Reading a Three-Helix Binder Against a TetR/AcrR Family Regulator, One Swap at a Time

The target is a TetR/AcrR family transcriptional regulator, a bacterial type of protein that typically switches genes off by binding DNA. The binder is a small helical protein of 94 residues.

Target sequence: MPTPERTSLDAIVAAGRDILEAEGLGGLTMQAVAERVGVRAPSLYKRVRNRSDLVRLIAASAVAELGRRLDAETVPVAGGVRSREATGATDASASTDASASSGAEAAEVARLARVVRRFAHEQPASYRLVFSPGEESGLEVETLREASAPLLAVASRLAGPDHALDAARTLTAWITGFVSMELSGAFRLGGDVDRAFEFGVDRIAAALAPRSG
Starting binder sequence: SDKQIKAALDYFKRALKAPTAMLEYQKRKQKRTGDKKLAKLVKEFKRKLEEFEKLLKKVIREYKAGGDEEEIIRKLRELKKMNKELNILMAEMQ

Predicted complex (target, then binder):
């Protein structure tokens, strides 16, 4: 019979993320997590030193999940509308180069931006923990570097190697600015917020290309 | 399917542009600055990029030759993993 997952570090972190989403950062305590996983607090302290360490582990878990979602969007998933089209293979490849290439990178930016937006709506407390400025999360630079690598890669293809980081920061600032305003209810004038998001992503990606034509 | 394999290969051909350009940029920076930490990263990045290019060329040949679809898909998964590793190294060199 396997050891109960309630005492594993993974189970502790999963419970912590659930509590974070249900009750916010203020509800996230060692006692609350211990109760959720069905152990007494001394058992929890065998795995997690204190609340700050717990918060760091939960933030790292959230960033790792976001990173996996971003990474999943780097290789396009074919829509596979219709199977067997006698001519389907030739038409897409007939497209000319620079324009098609620029469009592919912009499409990748949009896919990555939608991942961030969806993550934020699904897990708003985790999103805030990851993207809030400050030291409450305790996230290490290495963890952030790994999760953000897909964004830097597409930014590098758009802007070239000497402005790759500048472009990645530009994209991140815009995406998180838009998403954070959306979550706080800042868009009060009505209208189609989804359309505004897609418009902005397209324009920012186009602006990052050195030669948008 | 065939369309999915082609789309993935096209993606990796495009994906190769950034690390190729980054290698040349960071090599010039390394020469200019004498930064030993960067020199070590550039060497590792170059090695991994060469491995990626070699496997990608092999998969393209196998695809064009009508090779085994399952084996090609397995190698595409390996290329995806290698691409992720290259992207992380690019971030470290920043």
């Amino acid at each position: 019979m396997p050891t109960p997952e309630r005492t594993s570090l993974d189970a502790i972190v999963a419970a912590g993320r659930d509590i974070l989403e249900a009750e916010g950062l203020g509800g996230l305590t060692m006692q609350a997590v211990a109760e959720r996983v069905g152990v007494r607090a001394p058992s929890l302290y065998k795995r997690v030193r204190n609340r700050s360490d717990l918060v760091r582990l939960i933030a790292a878990s959230a960033v790792a999940e976001l990173g996996r979602r971003l990474d999943a969007e780097t290789v396009p998933v074919a829509g596979g509308v219709r199977s067997r089209e006698a001519t389907g293979a030739t038409d897409a490849s007939a497209s000319t180069d620079a324009s098609a290439s620029s469009g592919a990178e912009a499409a990748e930016v949009a896919r990555l931006a939608r991942v961030v937006r969806r993550f934020a709506h699904e897990q708003p407390a985790s999103y805030r923990l990851v993207f809030s400025p400050g030291e409450e999360s305790g996230l290490e630079v290495e963890t952030l570097r790994e999760a953000s690598a897909p964004l830097l890669a597409v930014a590098s293809r758009l802007a070239g190697p000497d402005h790759a980081l500048d472009a990645a920061r530009t994209l991140t600032a815009w995406i998180t600015g838009f998403v954070s305003m959306e979550l706080s209810g800042a868009f009060r004038l009505g209208g189609d917020v989804d359309r505004a998001f897609e418009f902005g992503v397209d324009r920012i990606a186009a602006a990052l290309a050195p030669r948008s034509g | 399917s065939d369309k999915q394999i082609k789309a993935a290969l096209d993606y990796f051909k495009r994906a190769l542009k950034a690390p190729t350009a980054m290698l040349e940029y960071q090599k010039r920076k390394q020469k200019r600055t004498g930064d030993k930490k960067l020199a070590k990263l550039v060497k590792e990045f170059k090695r991994k990029l060469e491995e990626f290019e070699k496997l990608l060329k092999k998969v393209i040949r196998e695809y064009k030759a009508g090779g085994d679809e399952e084996e090609i898909i397995r190698k595409l998964r390996e290329l995806k993993k290698m691409n992720k590793e290259l992207n992380i190294l690019m971030a470290e060199m920043q």

All the structures here, and every gain, loss or null effect, are computer estimates, not laboratory measurements.

Two binder helices meet the target. Helix 1 runs along a target loop, T74 to G79, which is largely nonpolar (V75, P76, V77, A78). It then passes the target's acidic E105 and E108 and ends near S156, R157, P161 and D162. In the starting design, binder Y11 sits against T74, V75, P76 and E108 and hydrogen-bonds to E108, while binder R14 pairs with E105. Binder M22 and Y25 rest near P161. Helix 3 lies alongside, with K80 by the target's V75, K84 by D71, N87 by A149 and A153, and I88 by E146.

Each variant below is made from the current lead, meaning the best design so far. It replaces that lead only if it is predicted to be better. Try answering each question before reading on.

Trial 1. Two swaps on helix 1 of the starting design arrive together: Q4M, near the target's nonpolar loop, and A18S, near S156 and R157. Do they leave predicted binding increased, decreased or unchanged?
Result: Increased, by a plain margin, so this variant becomes the current lead. Q4 only grazes the target's A78, whereas M4 lies against P76 and V77. A18 rests on S156 and R157; S18 keeps R157 and gains a hydrogen bond to S156. A likely reason is that each new side chain matches its neighbours, nonpolar with nonpolar and polar with polar. The pair was tried only together, so the credit cannot be divided.

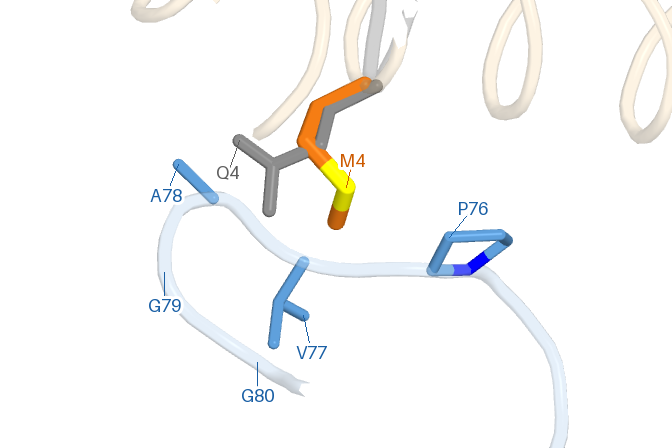
Close-up of Q4M near target residues P76, V77, A78, G79 and G80, with the old side chain in gray, the new one in orange and the target's residues in blue. These views use one predicted model apiece and draw its polar contacts as dashes; the text follows the consensus of the predictions, so the two can differ.

Trial 2. R14K exchanges one positively charged residue for another in the middle of helix 1, facing the target's acidic patch. Is it harmful or helpful to predicted binding?
Result: Harmful, apparently, and by a large margin; the current lead stays. R14 lies over the target's A104 and forms a salt bridge with E105. K14 holds no lasting contact with the target. Since both residues are positive, charge alone does not seem to be enough here. The larger, flatter head group of arginine probably suits this spot better.

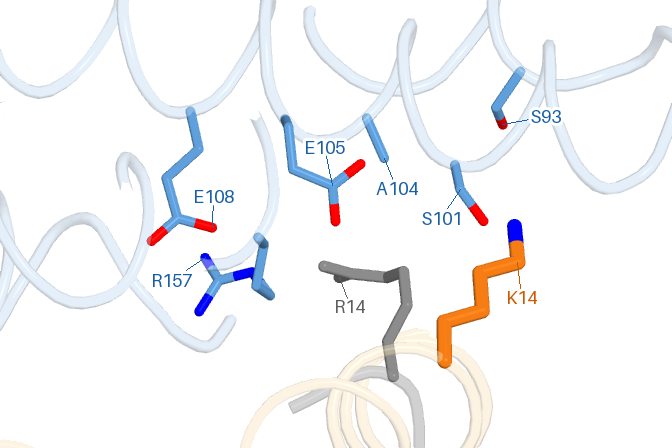
Close-up of R14K near target residues S93, S101, A104, E105, E108 and R157.

Trial 3. K3A removes a long, positively charged side chain near the start of helix 1. Does it compromise predicted recognition of the target?
Result: Yes, recognition is predicted to be compromised, by a plain margin, and the lead is unchanged. Neither K3 nor A3 has a lasting contact with the target. The one recorded difference is next door, where binder M4 loses its contact with the target's P76. That may contribute, but the contacts at position 3 itself do not explain the drop.

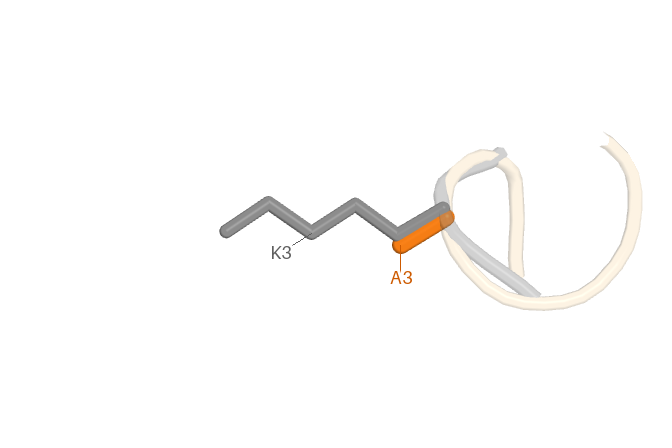
Close-up of K3A, with the old binder laid onto the new pose.

Trial 4. A15I puts a larger, branched nonpolar side chain on helix 1, close to the target's R157. Is predicted binding increased, decreased or unchanged?
Result: Increased, by a plain margin, and I15 joins M4 and S18 in the current lead. A15 hardly reaches R157, while I15 rests firmly against it. R157 is charged, but the carbon chain below its charged end is nonpolar, so the extra bulk of isoleucine plausibly finds a surface to cover.

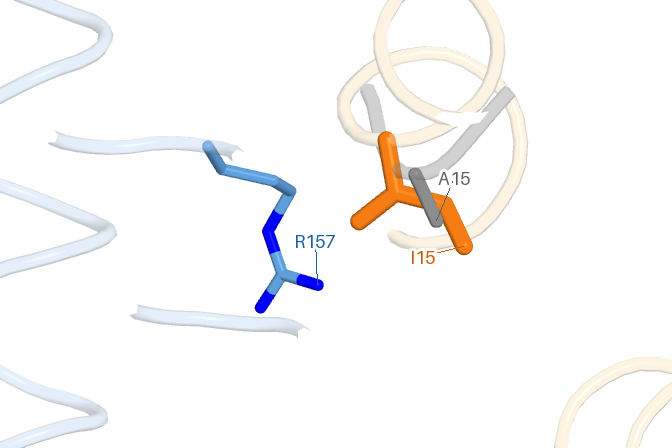
Close-up of A15I near target residue R157.

Trial 5. Two helix 1 swaps come together: A7N, beside the target's P76, and Y11H, at the tyrosine that reaches E108. Are they harmful or helpful to predicted binding?
Result: Harmful, apparently, by a plain margin; the lead stays. A7 touches P76, and N7 has no lasting contact. Y11 covers T74, V75, P76 and E108 and hydrogen-bonds to E108. H11 keeps only V75 and hydrogen-bonds to the backbone of T74 instead. The smaller ring probably covers less of the site, but this pair alone cannot show which swap costs more.

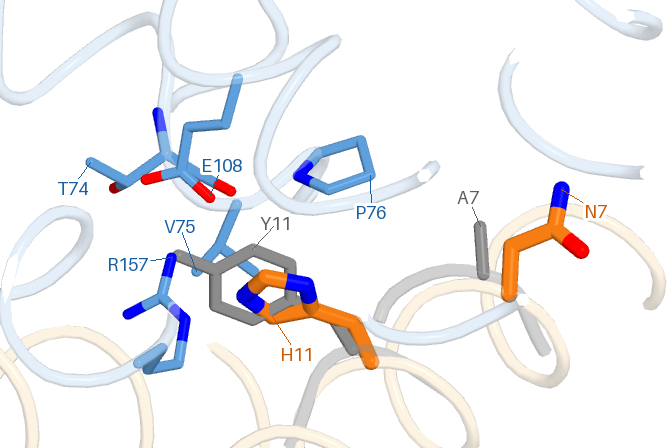
Close-up of Y11H and A7N near target residues T74, V75, P76, E108 and R157.

Trial 6. S18E and M22E place two negative charges on helix 1, the first near the target's R157 and the second near P161. Does the pair compromise predicted recognition?
Result: Yes, it is predicted to be badly compromised, and the lead stays. In the lead, S18 sits on R157 and M22 on P161. The model does not place either glutamate reliably, so there are no new contacts to interpret. One plausible cost is giving up a nonpolar side chain beside P161 for a charged one. The two swaps are not separated.

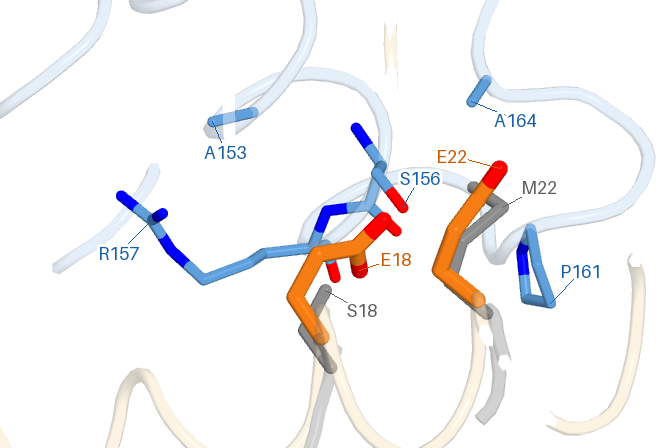
Close-up of S18E and M22E near target residues A153, S156, R157, P161 and A164, with the variant laid onto the earlier design's pose.

Trial 7. K6R, a positive-for-positive exchange on helix 1, is combined with Y11H. Is predicted binding increased, decreased or unchanged?
Result: Decreased, by a large margin, so the lead stays. Position 6 has no lasting target contact before or after. H11 keeps V75 and P76 and hydrogen-bonds to the backbone of T74, but the contacts with E108 are gone, and binder M4 comes off V77. The visible losses lie around the histidine, which makes Y11H the likelier cause, though this variant alone does not prove it.

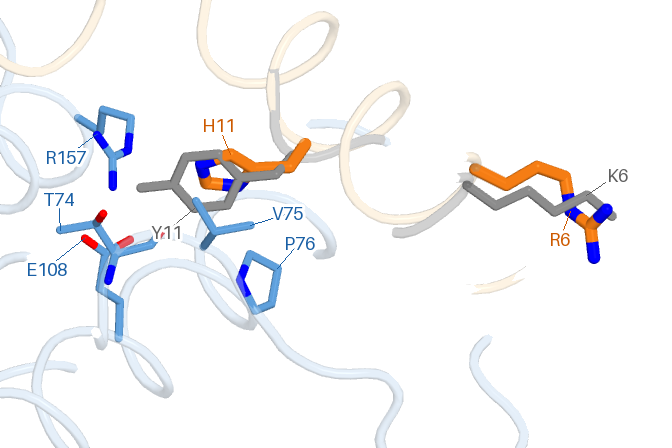
Close-up of Y11H and K6R near target residues T74, V75, P76, E108 and R157.

Trial 8. K6R now appears by itself. Is it harmful or helpful to predicted binding?
Result: Neither, apparently. The variant comes out about level with the current lead, which stays. Neither K6 nor R6 holds a contact with the target, and the charge is the same, so a null effect is what one might expect. It also suggests that K6R was not the main burden in the previous pair.

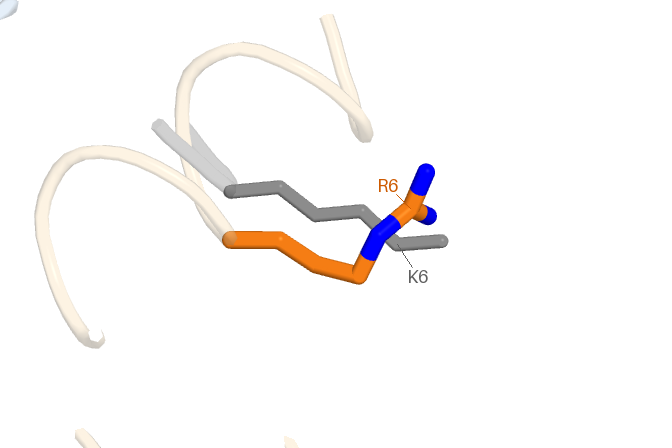
Close-up of K6R.

Trial 9. Both swaps here are on helix 3: K80P, beside the target's V75, and I88F, beside E146. Do they compromise predicted recognition?
Result: Yes, severely in the prediction, and the lead stays. P80 still touches V75, and F88 reaches E142 as well as E146, so the local contacts look no poorer. Elsewhere, M4 loses V77 and A78, and Y11 trades its hydrogen bond to E108 for one to the backbone of T74. Proline tends to disrupt helices, which could account for the wider shift, but I88F was never tried alone.

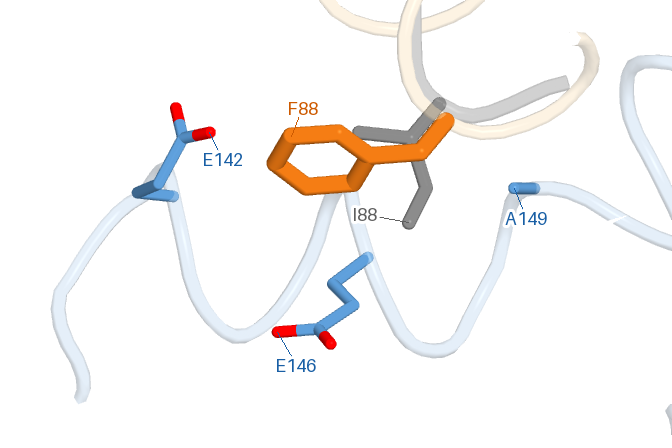
Close-up of I88F near target residues E142, E146 and A149.

Trial 10. M22V shortens a nonpolar side chain near the target's P161, and K80Y puts an aromatic ring on helix 3 beside V75. Is predicted binding increased, decreased or unchanged?
Result: Decreased, by a large margin; the lead stays. M22 rests on P161, whereas V22 only brushes S156 and P161, probably because it is shorter. Y80 still meets V75, as K80 does. Y11 also shifts, losing its packing against E108 and gaining a hydrogen bond to the backbone of T74. How the loss divides between the two swaps is unknown.

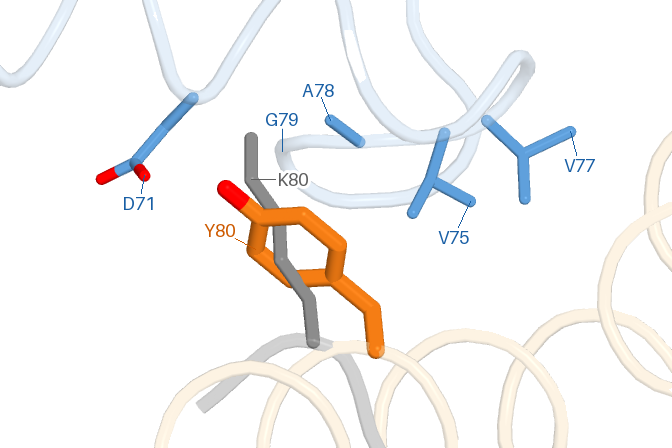
Close-up of K80Y near target residues D71, V75, V77, A78 and G79.

Trial 11. Y11H is now made alone. Is it harmful or helpful to predicted binding?
Result: Harmful, apparently, and by a large margin, so the lead stays. H11 keeps V75 and P76 and hydrogen-bonds to the backbone of T74, but it gives up both the packing and the hydrogen bond at E108. M4 also loses A78. With no partner swap to blame, the cost belongs to the histidine, probably because its smaller ring cannot replace all that tyrosine does here.

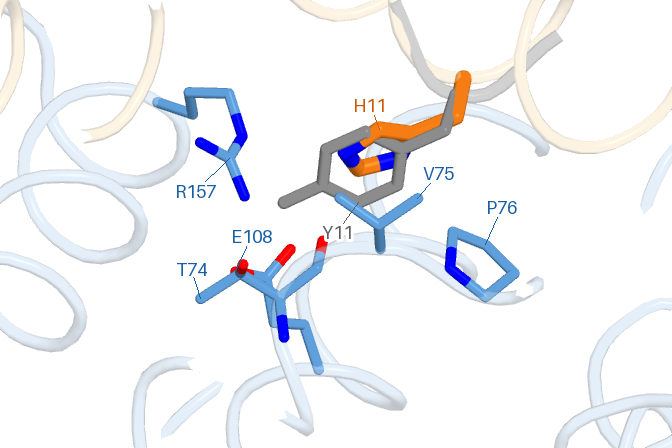
Close-up of Y11H near target residues T74, V75, P76, E108 and R157.

Trial 12. A8T, near the target's P76 and V77, is paired with A21F, near P161, both on helix 1. Does the pair compromise predicted recognition?
Result: Yes, by a large margin in the prediction, and the lead stays. T8 settles on V77, where A8 only skims P76 and V77. F21, despite its size, touches P161 less than A21 does. Y11 also loses its packing against E108. A large ring may simply not fit where alanine sits close to the target, but the two swaps are not separated.

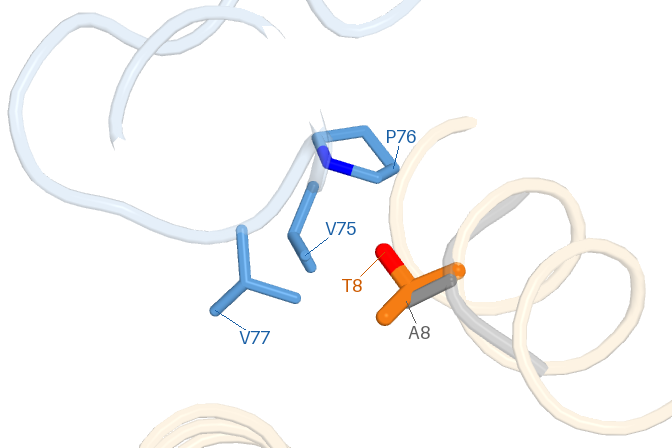
Close-up of A8T near target residues V75, P76 and V77.

Trial 13. M4S replaces a nonpolar side chain with a small polar one, and Y11L removes an aromatic ring and its hydroxyl. Is predicted binding increased, decreased or unchanged?
Result: Decreased, by a large margin; the lead stays. M4 covers V77 and A78, while S4 keeps only A78. L11 still meets V75 and P76 but loses T74 and E108, and leucine's side chain cannot form a hydrogen bond. Binder R14 also comes away from A104. Both swaps give up contact, so neither can be singled out.

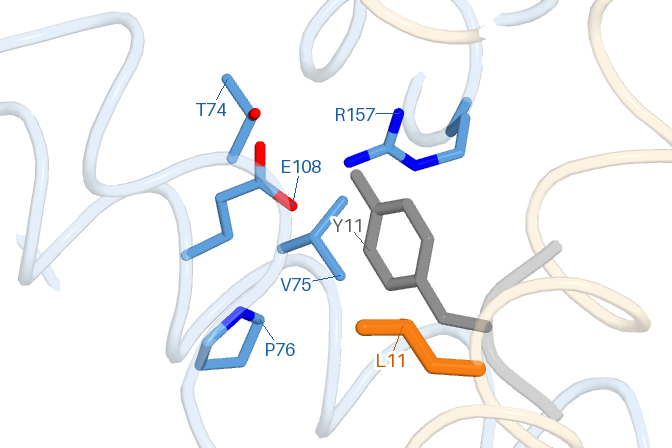
Close-up of Y11L near target residues T74, V75, P76, E108 and R157.

Trial 14. K3A returns, this time in the lead that carries I15. Is it harmful or helpful to predicted binding?
Result: Harmful, apparently, by a plain margin, as it was in the earlier lead. Neither side chain holds a lasting contact with the target, and no other contact is reported to change. The repeat makes the preference for lysine more believable, but the contacts leave it unexplained.

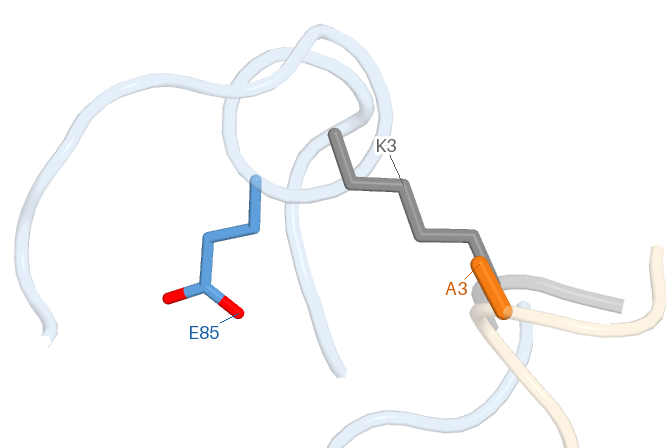
Close-up of K3A near target residue E85.

Trial 15. K3R keeps a positive charge on helix 1, while K80E reverses the charge on helix 3 beside the target's V75. Does the pair compromise predicted recognition?
Result: Yes, by a large margin in the prediction, and the lead stays. K3 has no lasting contact to lose, while K80 rests on V75. Neither new side chain is placed reliably, so the new contacts cannot be read. The charge reversal at position 80 is the more drastic change and a plausible cause, though the variant does not isolate it.

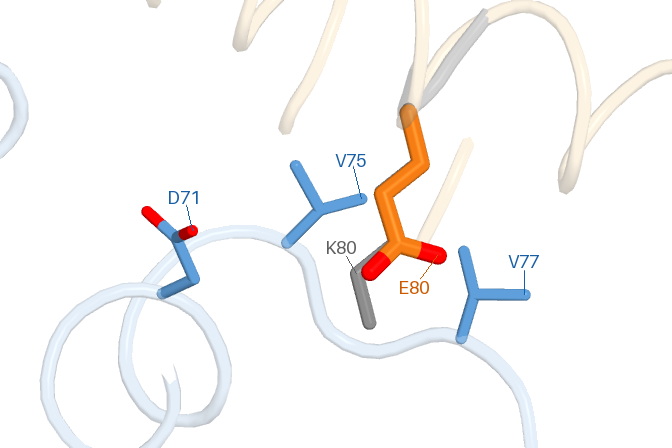
Close-up of K80E near target residues D71, V75 and V77, with the variant laid onto the earlier design's pose.

The overall best is therefore the lead set in trial 4, which is the starting design plus Q4M, A18S and A15I. It is predicted to bind far better than the start.

Final binder sequence: SDKMIKAALDYFKRILKSPTAMLEYQKRKQKRTGDKKLAKLVKEFKRKLEEFEKLLKKVIREYKAGGDEEEIIRKLRELKKMNKELNILMAEMQ

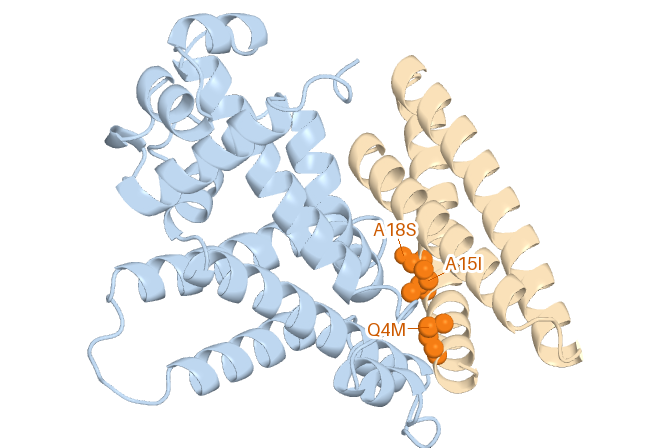
The whole final complex, with the target in pale blue, the binder in pale orange and the side chains that differ from the start as orange spheres.

What does this target want from a binder? The predictions favor a helix 1 that matches each stretch of the site in turn. Beside the loop at V77 and A78, they favor a nonpolar side chain such as M4. At position 11 they favor tyrosine, which covers T74, V75 and P76 and also reaches E108. Histidine alone is predicted to cost a great deal, and leucine fared badly alongside M4S. At position 14, arginine is favored for the acidic E105 and E108, and lysine is a poor stand-in despite its charge.

Further along, isoleucine at 15 suits R157, and serine at 18 is acceptable there, though its own share of the first gain is unknown. Near P161, the predictions favor keeping A21 small and M22 long and nonpolar; the evidence is weaker because every swap there came with another. On helix 3, K80 is best left alone: proline, tyrosine and glutamate all appeared in much weaker variants, again always in company. K3 is also worth keeping, for reasons the contacts do not show, while position 6 accepts either lysine or arginine.

The main things to avoid are losing the tyrosine's reach to E108, trusting charge alone at position 14, and judging a swap only by its local contacts. Several variants kept or gained a contact where they were changed and were still predicted to bind far less well.